Mutational analysis of a nanobody designed against arsenate reductase

The target is arsenate reductase from Lactococcus: MIKVYFRGSCGSSRRAFSWFEKYNINVQKYQISKMTRSDLVKLLQLSDEGWKDIIKRPGKSSSEVRDAITYMELLSFNEALDFVLSHPYVLQTPIIIDGNNYLIGYNEDEIRKFLPKEYRRHRLLSE

The starting nanobody, numbered sequentially rather than by an antibody scheme, is: EVQLQASGGGLVQAGGSLRLSCAASRSISSIFAMGWYRQAPGKQRELVASITNSGLEYYPDSVKGRFAISRDNAENTVYLQMNSLKPEDTAVYYCNTKFSSGRQFWGQGTQVTVSS

This is the structural model for those sequences.
């Protein structure tokens, strides 16, 4: 149900997984290289700022990643999708998707939108 | 302000090879990216290969492994090596330059026809 696209070297991905484990929430885990065209289109449809929300920030990226991002932005919509799918290193991780909810990166407050309505935390809140 | 001259098209048997050339009217070392597009009758123009000034290459799955783009800054020329050609590769091939500003320039096409 909940999909998490991750990168093994990503601290934010590990923090997201730890959070889901803490609340006993099962997720489907996928390496970022397994990103699908349909999920990427869905993310773009849901995002407020499109690629800017989903792609790594150029100022914190290597010159190779910056060049890839610059080139991607010169392409048509379908070309950019194909380019990103073949160059998944331009994507931020984790990418968390559940229906019409999504989250890019780890955010302690925002990730709570993935809590089931009926879920209770008994281990920490026994009072 | 960049004039591009594409050449090297022709008729070839399936499984054969062709090499396309695109000569630029000015130094290509200042151009961010160069690429090759193709357009078959009744179809939209599609990107088939590109290379940035830093050497980053891109190919769609339809040609990956068969096509290779290269850039010769000394000759102001970009090349497309097309191997293992298929009838579905039949199209007019266009070279294109892109500046980081978003400005683009197009060459006239060269016909590639692959017979079965």
């Amino acid at each position: 149900m909940i999909k998490v696209y991750f990168r093994g070297s990503c601290g934010s991905s590990r923090r997201a997984f730890s959070w889901f484990e803490k609340y006993n929430i099962n997720v489907q885990k996928y390496q970022i290289s397994k990103m699908t065209r349909s999920d990427l289109v869905k993310l773009l449809q849901l995002s407020d700022e499109g690629w800017k929300d989903i792609i790594k920030r150029p100022g914190k990226s290597s010159s190779e990643v910056r060049d890839a991002i610059t080139y991607m932005e010169l392409l048509s919509f379908n070309e950019a999708l194909d380019f990103v799918l073949s160059h998944p290193y331009v994507l931020q991780t984790p990418i968390i998707i559940d229906g019409n909810n999504y989250l890019i990166g780890y955010n302690e407050d925002e990730i709570r939108k993935f809590l089931p309505k009926e879920y209770r935390r008994h281990r920490l809140l026994s009072e | 302000e960049v004039q591009l001259q594409a050449s090297g098209g022709g008729l070839v048997q399936a499984g054969g090879s062709l090499r396309l050339s695109c000569a630029a009217s000015r130094s290509i070392s200042s151009i961010f990216a160069m690429g090759w597009y193709r357009q078959a009758p009744g179809k939209q123009r599609e990107l088939v290969a590109s290379i940035t000034n830093s050497g980053l290459e891109y190919y769609p799955d339809s040609v990956k492994g068969r096509f290779a783009i290269s850039r010769d800054n000394a000759e102001n020329t970009v090349y497309l090596q097309m191997n293992s050609l298929k009838p579905e590769d039949t199209a007019v091939y266009y070279c294109n330059t892109k500046f980081s500003s978003g400005r683009q320039f197009w060459g006239q096409g060269t016909q590639v026809t692959v017979s079965s």

All structures and binding outcomes described here are computed, and none comes from an experiment.

The first round introduces Leu56Asn in the nanobody's CDR2, where leucine rests against the target's Ala68 and Phe83. The variant shows a large loss of predicted affinity relative to the starting design, which remains the reference. No reliable pose emerges, probably because a polar amide suits this nonpolar patch poorly.

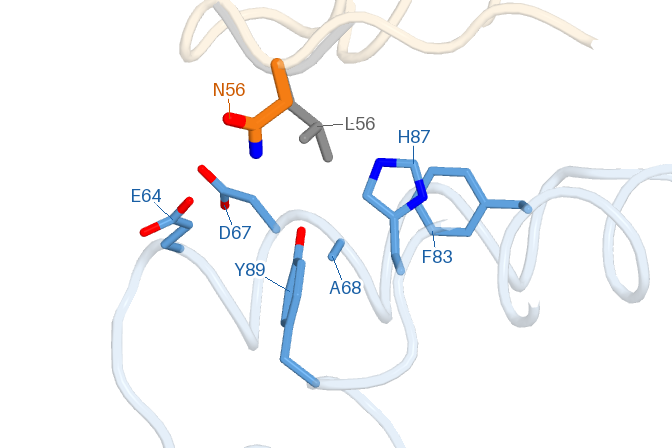
Leu56Asn laid onto the earlier pose, with the old side chain gray, the new one orange, and target residues including Ala68 and Phe83 blue. The close-ups each come from a single predicted structure, whose polar contacts are dashed; the text goes by what most predictions agree on, which may be fewer bonds.

Ala33Pro alters a CDR1 residue that lies against the target's Tyr71. For binding to the target, it is predicted to be strongly detrimental. The complex cannot be modelled with confidence, and the proline ring may distort the backbone or crowd the tyrosine.

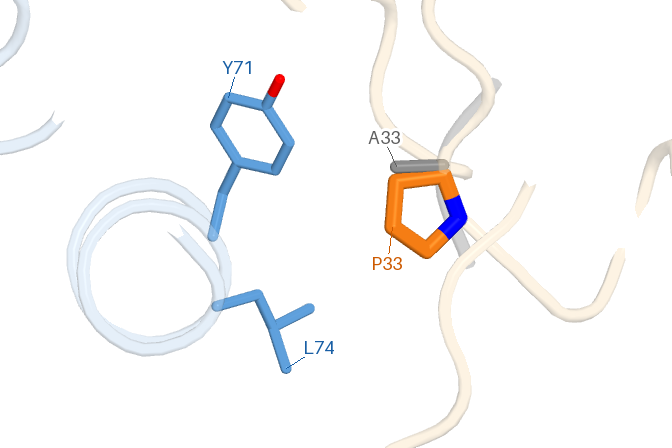
Ala33Pro laid onto the earlier pose, beside target Tyr71 and Leu74.

Leu56Ile exchanges the leucine touching target Ala68 and Phe83 for its isomer. It is likely an improvement and becomes the reference. Isoleucine retains those contacts and also reaches Glu64 and Asp67, suggesting that branching nearer the backbone fits this helical surface better.

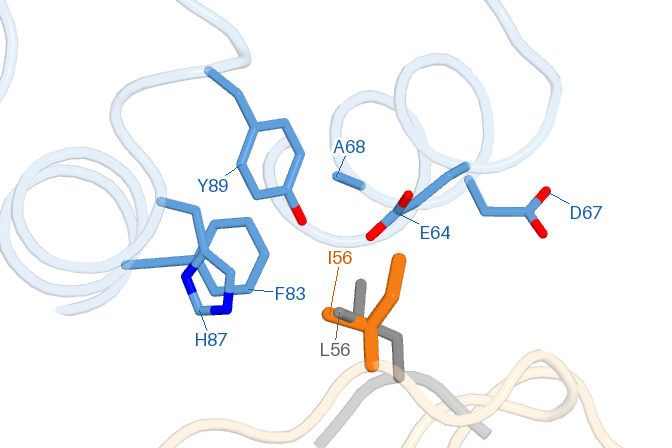
Leu56Ile among target residues including Glu64, Asp67, Ala68 and Phe83.

Ala33Ser adds a hydroxyl to the alanine facing target Tyr71. It is predicted to weaken binding greatly. No dependable pose results, perhaps because the hydroxyl would be buried in a tight space without a hydrogen-bond partner.

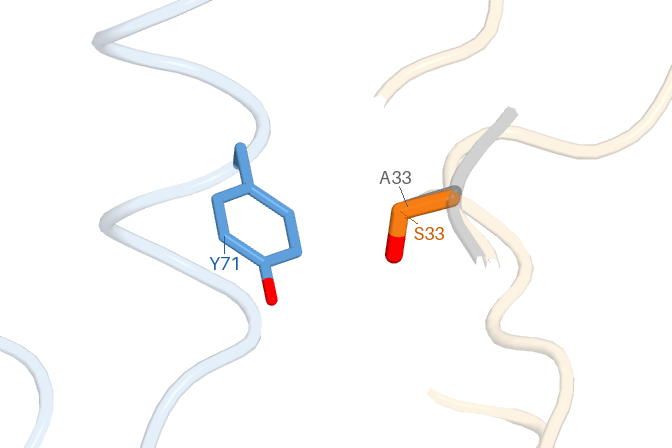
Ala33Ser laid onto the earlier pose, beside target Tyr71.

Phe32Asp replaces a CDR1 ring that, in the reference, spans the target's Asp67, Thr70, Tyr71 and Leu74. It is likely a major setback. The nanobody's placement becomes uncertain, plausibly because aspartate gives up a broad nonpolar surface and brings negative charge near Asp67.

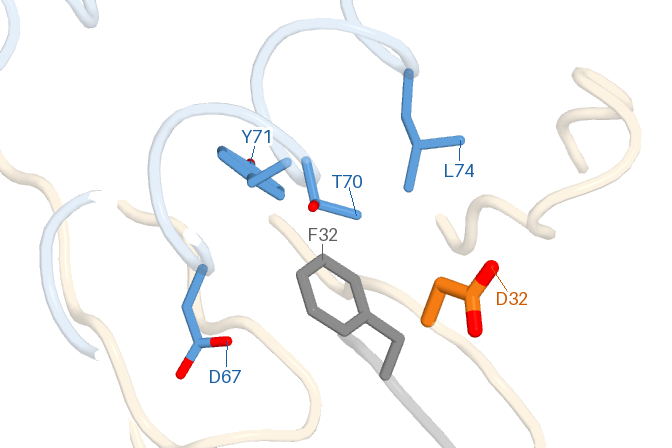
Phe32Asp with target Asp67, Thr70, Tyr71 and Leu74.

The next round, Ala33Val, sets a larger nonpolar group where alanine meets target Tyr71. Predicted affinity falls sharply, and there is again no convincing pose. Together with proline and serine, valine suggests that this site has room for little more than a methyl group.

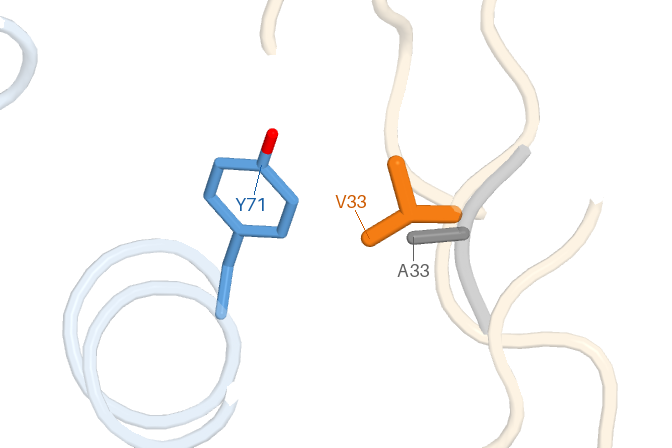
Ala33Val beside target Tyr71.

Thr52Val swaps a hydroxyl for a methyl on a CDR2 residue that also contacts target Tyr71. For binding, it is predicted to be highly beneficial, and it joins Leu56Ile in the reference. Valine stays against Tyr71, while the nanobody's Tyr58 gains contact with target Ser86. A similarly shaped but wholly nonpolar side chain is probably cheaper to bury beside the aromatic ring.

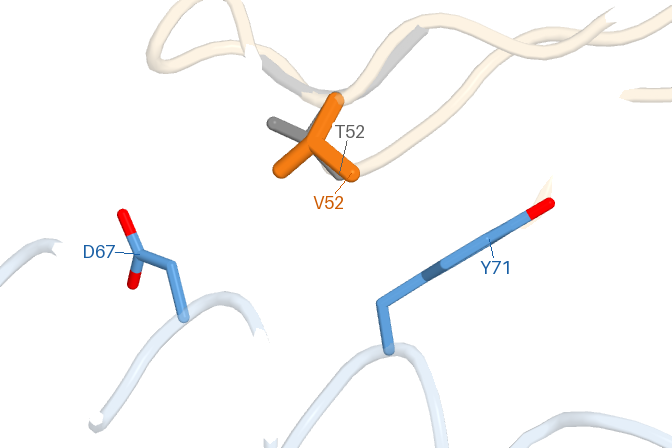
Thr52Val with target Asp67 and Tyr71.

Gly102Arg adds a long, charged side chain in CDR3, where glycine only grazes target Leu74. It is likely a wash and is not retained. Arginine lies against Leu74 and hydrogen-bonds to the backbone of target Glu73, and the nanobody's Lys98 now meets Tyr71. The cost of ordering a flexible side chain may cancel these gains.

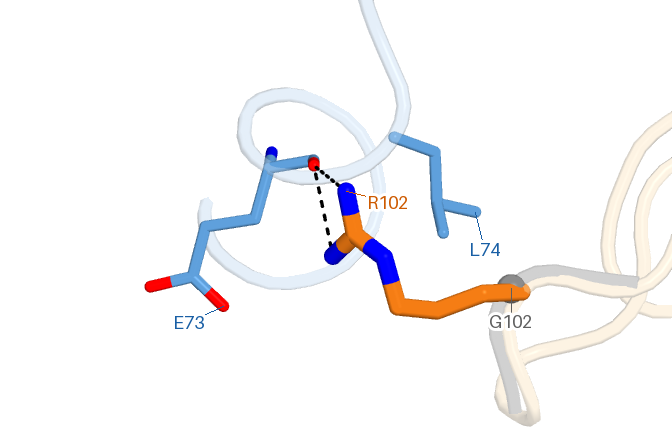
Gly102Arg with target Glu73 and Leu74.

Phe32Leu substitutes a smaller hydrophobic group for the ring covering target Asp67, Thr70, Tyr71 and Leu74. It weakens modelled binding considerably. Leucine no longer reaches Leu74, and Asp67 loses both its hydrogen bond from the nanobody's Ser54 and its contact with Ile56. The nanobody's Val52 and Lys98 newly touch Asp67 and Tyr71 respectively, but these contacts apparently cannot replace the reach of the ring.

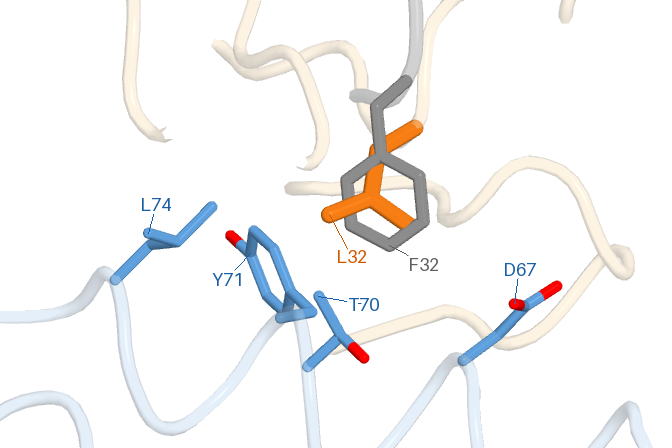
Phe32Leu with target Asp67, Thr70, Tyr71 and Leu74.

Glu57Leu changes a CDR2 residue whose backbone hydrogen-bonds to target His87. The variant gains predicted affinity and becomes the reference. The backbone bond persists, so the contacts do not explain the gain. Removing a negative charge near a rather acidic target surface may contribute.

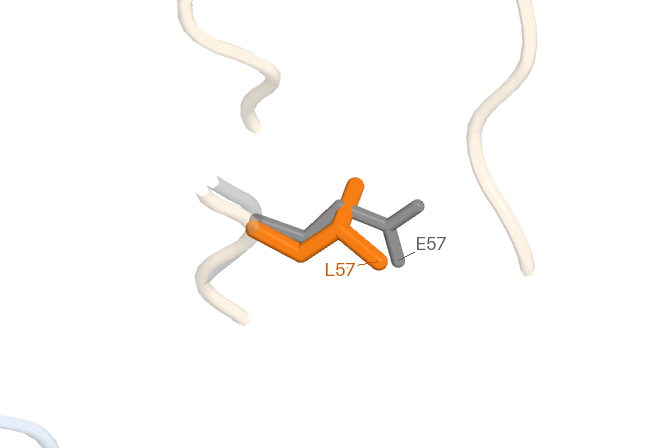
Glu57Leu, with no target residue close enough to be drawn.

Ser100Trp enlarges a CDR3 residue that lightly brushes target Thr70 and Leu74. It is expected to be very detrimental to binding. Tryptophan makes only marginal contact with Thr70 and the pose shifts, suggesting that the original arrangement cannot accommodate its bulk.

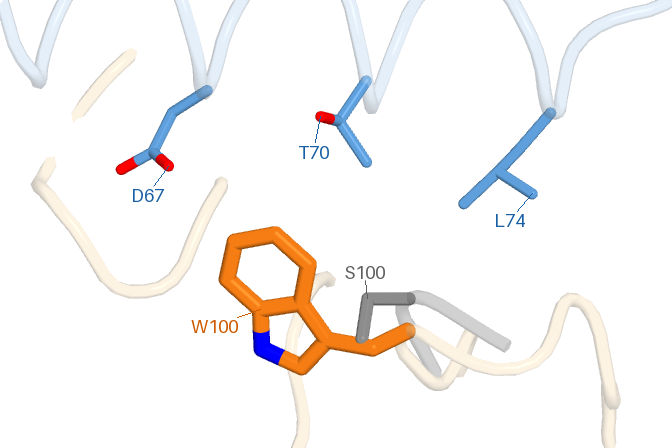
Ser100Trp with target Asp67, Thr70 and Leu74.

Ser100Gln places a slender polar side chain at the same site, on the fringe of target Thr70 and Leu74. It likely makes little difference, and serine stays. Glutamine settles against Thr70, presumably flexible enough to fit but too peripheral to help.

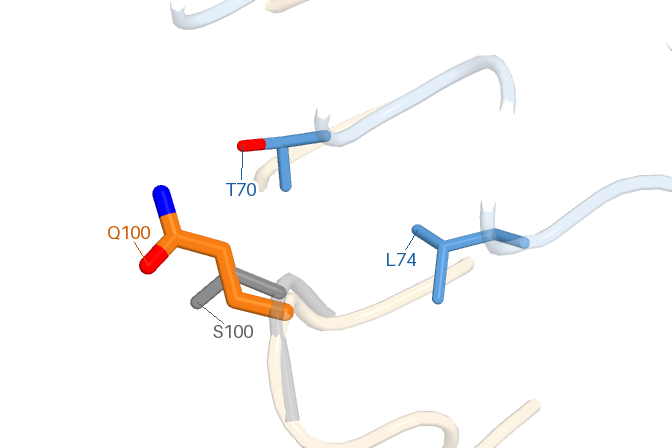
Ser100Gln with target Thr70 and Leu74.

Phe99Glu puts an acid in place of a CDR3 ring that has only slight contact with target Leu74. It is predicted to weaken binding. Glutamate still skims Leu74, but the nanobody's Tyr58 loses contact with target Ser86 and His87. The effect may be indirect, with phenylalanine supporting the loop and hence the nanobody's orientation.

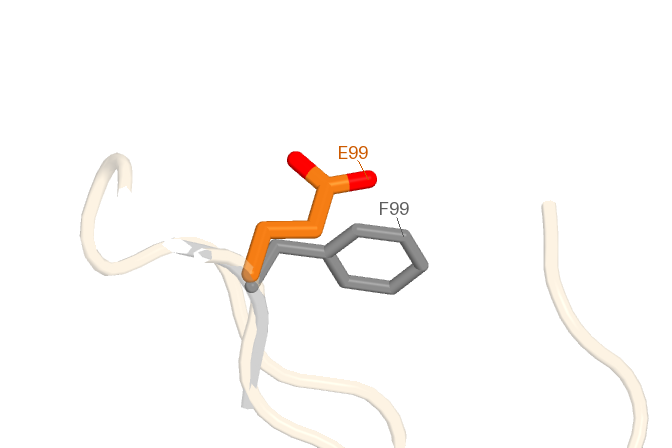
Phe99Glu, with no target residue near enough to be shown.

Ile56Met removes the branch from a side chain that now contacts target Glu64, Asp67, Ala68, Phe83 and His87. The result is a large loss of predicted affinity. Methionine touches only Ala68, Tyr71 and Phe83. Elsewhere in the nanobody, Leu57 loses its backbone bond to His87 and Tyr58 leaves Asp82 and Ser86, although Gln104 gains a hydrogen bond to the backbone of target Leu74. The longer chain seems to unseat the neighbouring part of CDR2.

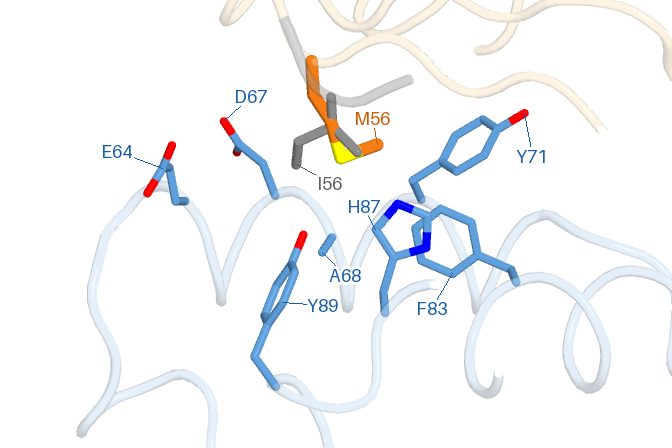
Ile56Met among target residues including Ala68, Tyr71, Phe83 and His87.

Leu57Thr introduces a small polar side chain where the backbone bonds to target His87. For binding, it is predicted to be detrimental. The bond survives, so the contacts again offer no explanation. Since threonine is also uncharged, leucine's advantage may involve hydrophobicity or local conformation, beyond simple charge removal.

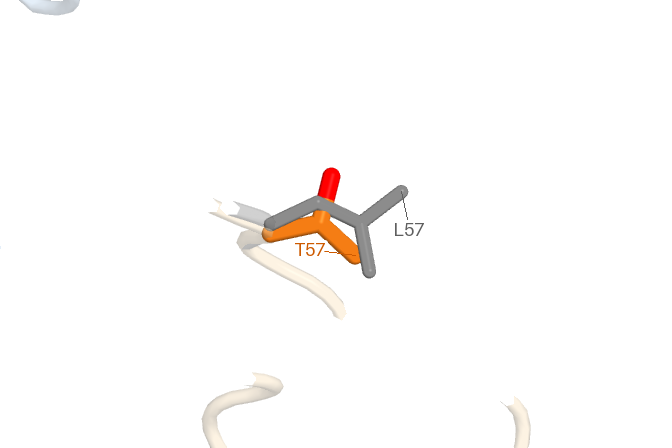
Leu57Thr, with no target residue within drawing distance.

Ile56Leu restores the original residue where isoleucine meets target Glu64, Asp67, Ala68, Phe83 and His87. It is likely a setback. Only the contacts with Ala68 and Phe83 remain, supporting the inference that isoleucine's shape still matters after the mutations at positions 52 and 57.

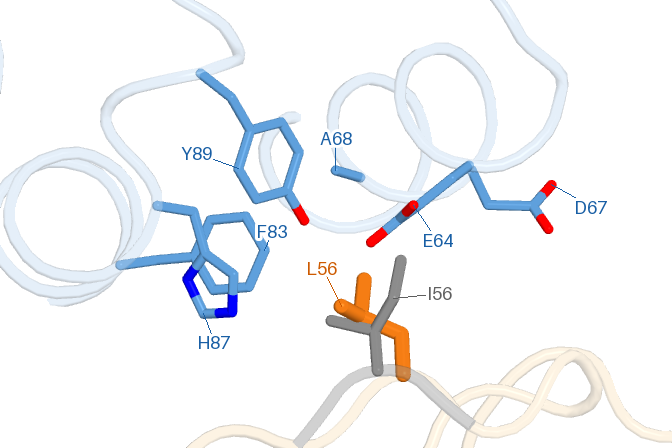
Ile56Leu among target residues including Glu64, Asp67, Ala68, Phe83 and His87.

Tyr58Leu replaces a CDR2 ring lying across target Asp82, Phe83, Ser86 and His87. It weakens computed binding and is not kept. Leucine retains Asp82 and Phe83 and picks up Tyr71 but loses Ser86 and His87, while the nanobody's Ser50 no longer packs against Tyr71. The longer, flatter tyrosine probably covers this surface better.

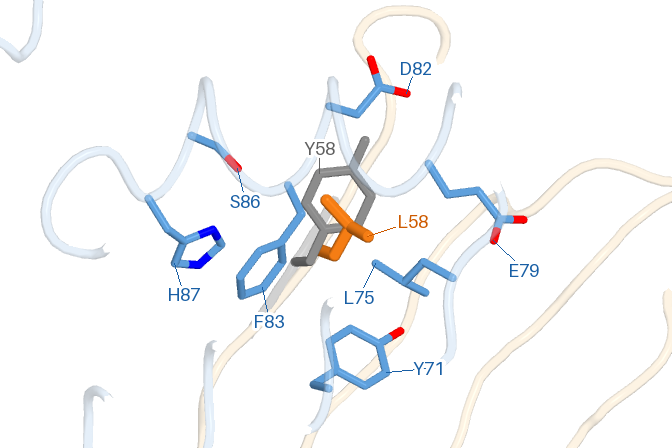
Tyr58Leu among target residues including Tyr71, Asp82, Phe83, Ser86 and His87.

The best design, Thr52Val/Leu56Ile/Glu57Leu, has a confidently modelled interface and is predicted to bind far better than the starting nanobody. Its sequence is: EVQLQASGGGLVQAGGSLRLSCAASRSISSIFAMGWYRQAPGKQRELVASIVNSGILYYPDSVKGRFAISRDNAENTVYLQMNSLKPEDTAVYYCNTKFSSGRQFWGQGTQVTVSS

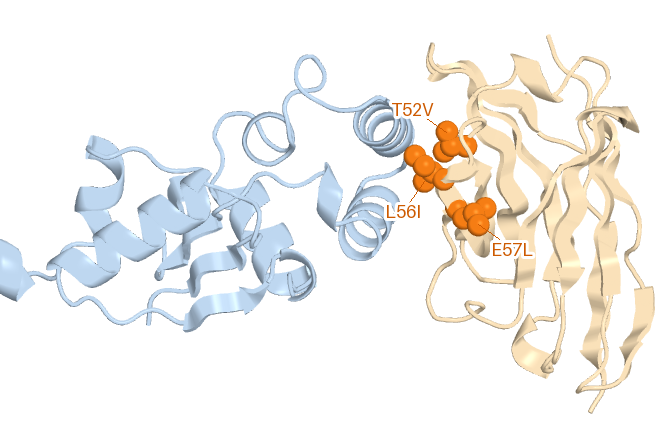
The final complex, with the target pale blue, the nanobody pale orange, and the side chains changed by Thr52Val/Leu56Ile/Glu57Leu as orange spheres.

The predictions favor a binder whose CDR1 and CDR2 fit closely, mostly through nonpolar side chains, against the target helices bearing Tyr71 and Phe83. Around Tyr71, they prefer an aromatic ring at nanobody position 32, alanine at 33 and valine at 52. Around Phe83, they prefer β-branched isoleucine at 56 and tyrosine at 58. Leucine is the best residue tried at 57, though its contact with the target is through the backbone. The nanobody's Ser50 and Ser54 supply hydrogen bonds to target Tyr71 and Asp67, and Lys98 lies against Tyr71 and Leu74, but no round tests these positions.

The predictions disfavor enlarging the nanobody's Ala33, replacing its rings at 32, 58 or 99, placing a polar or unbranched residue at 56, and putting tryptophan at 100. Added CDR3 contacts from Gln100 or Arg102 leave predicted affinity about the same, so the fit of the central residues appears to matter more than extra contacts at the rim.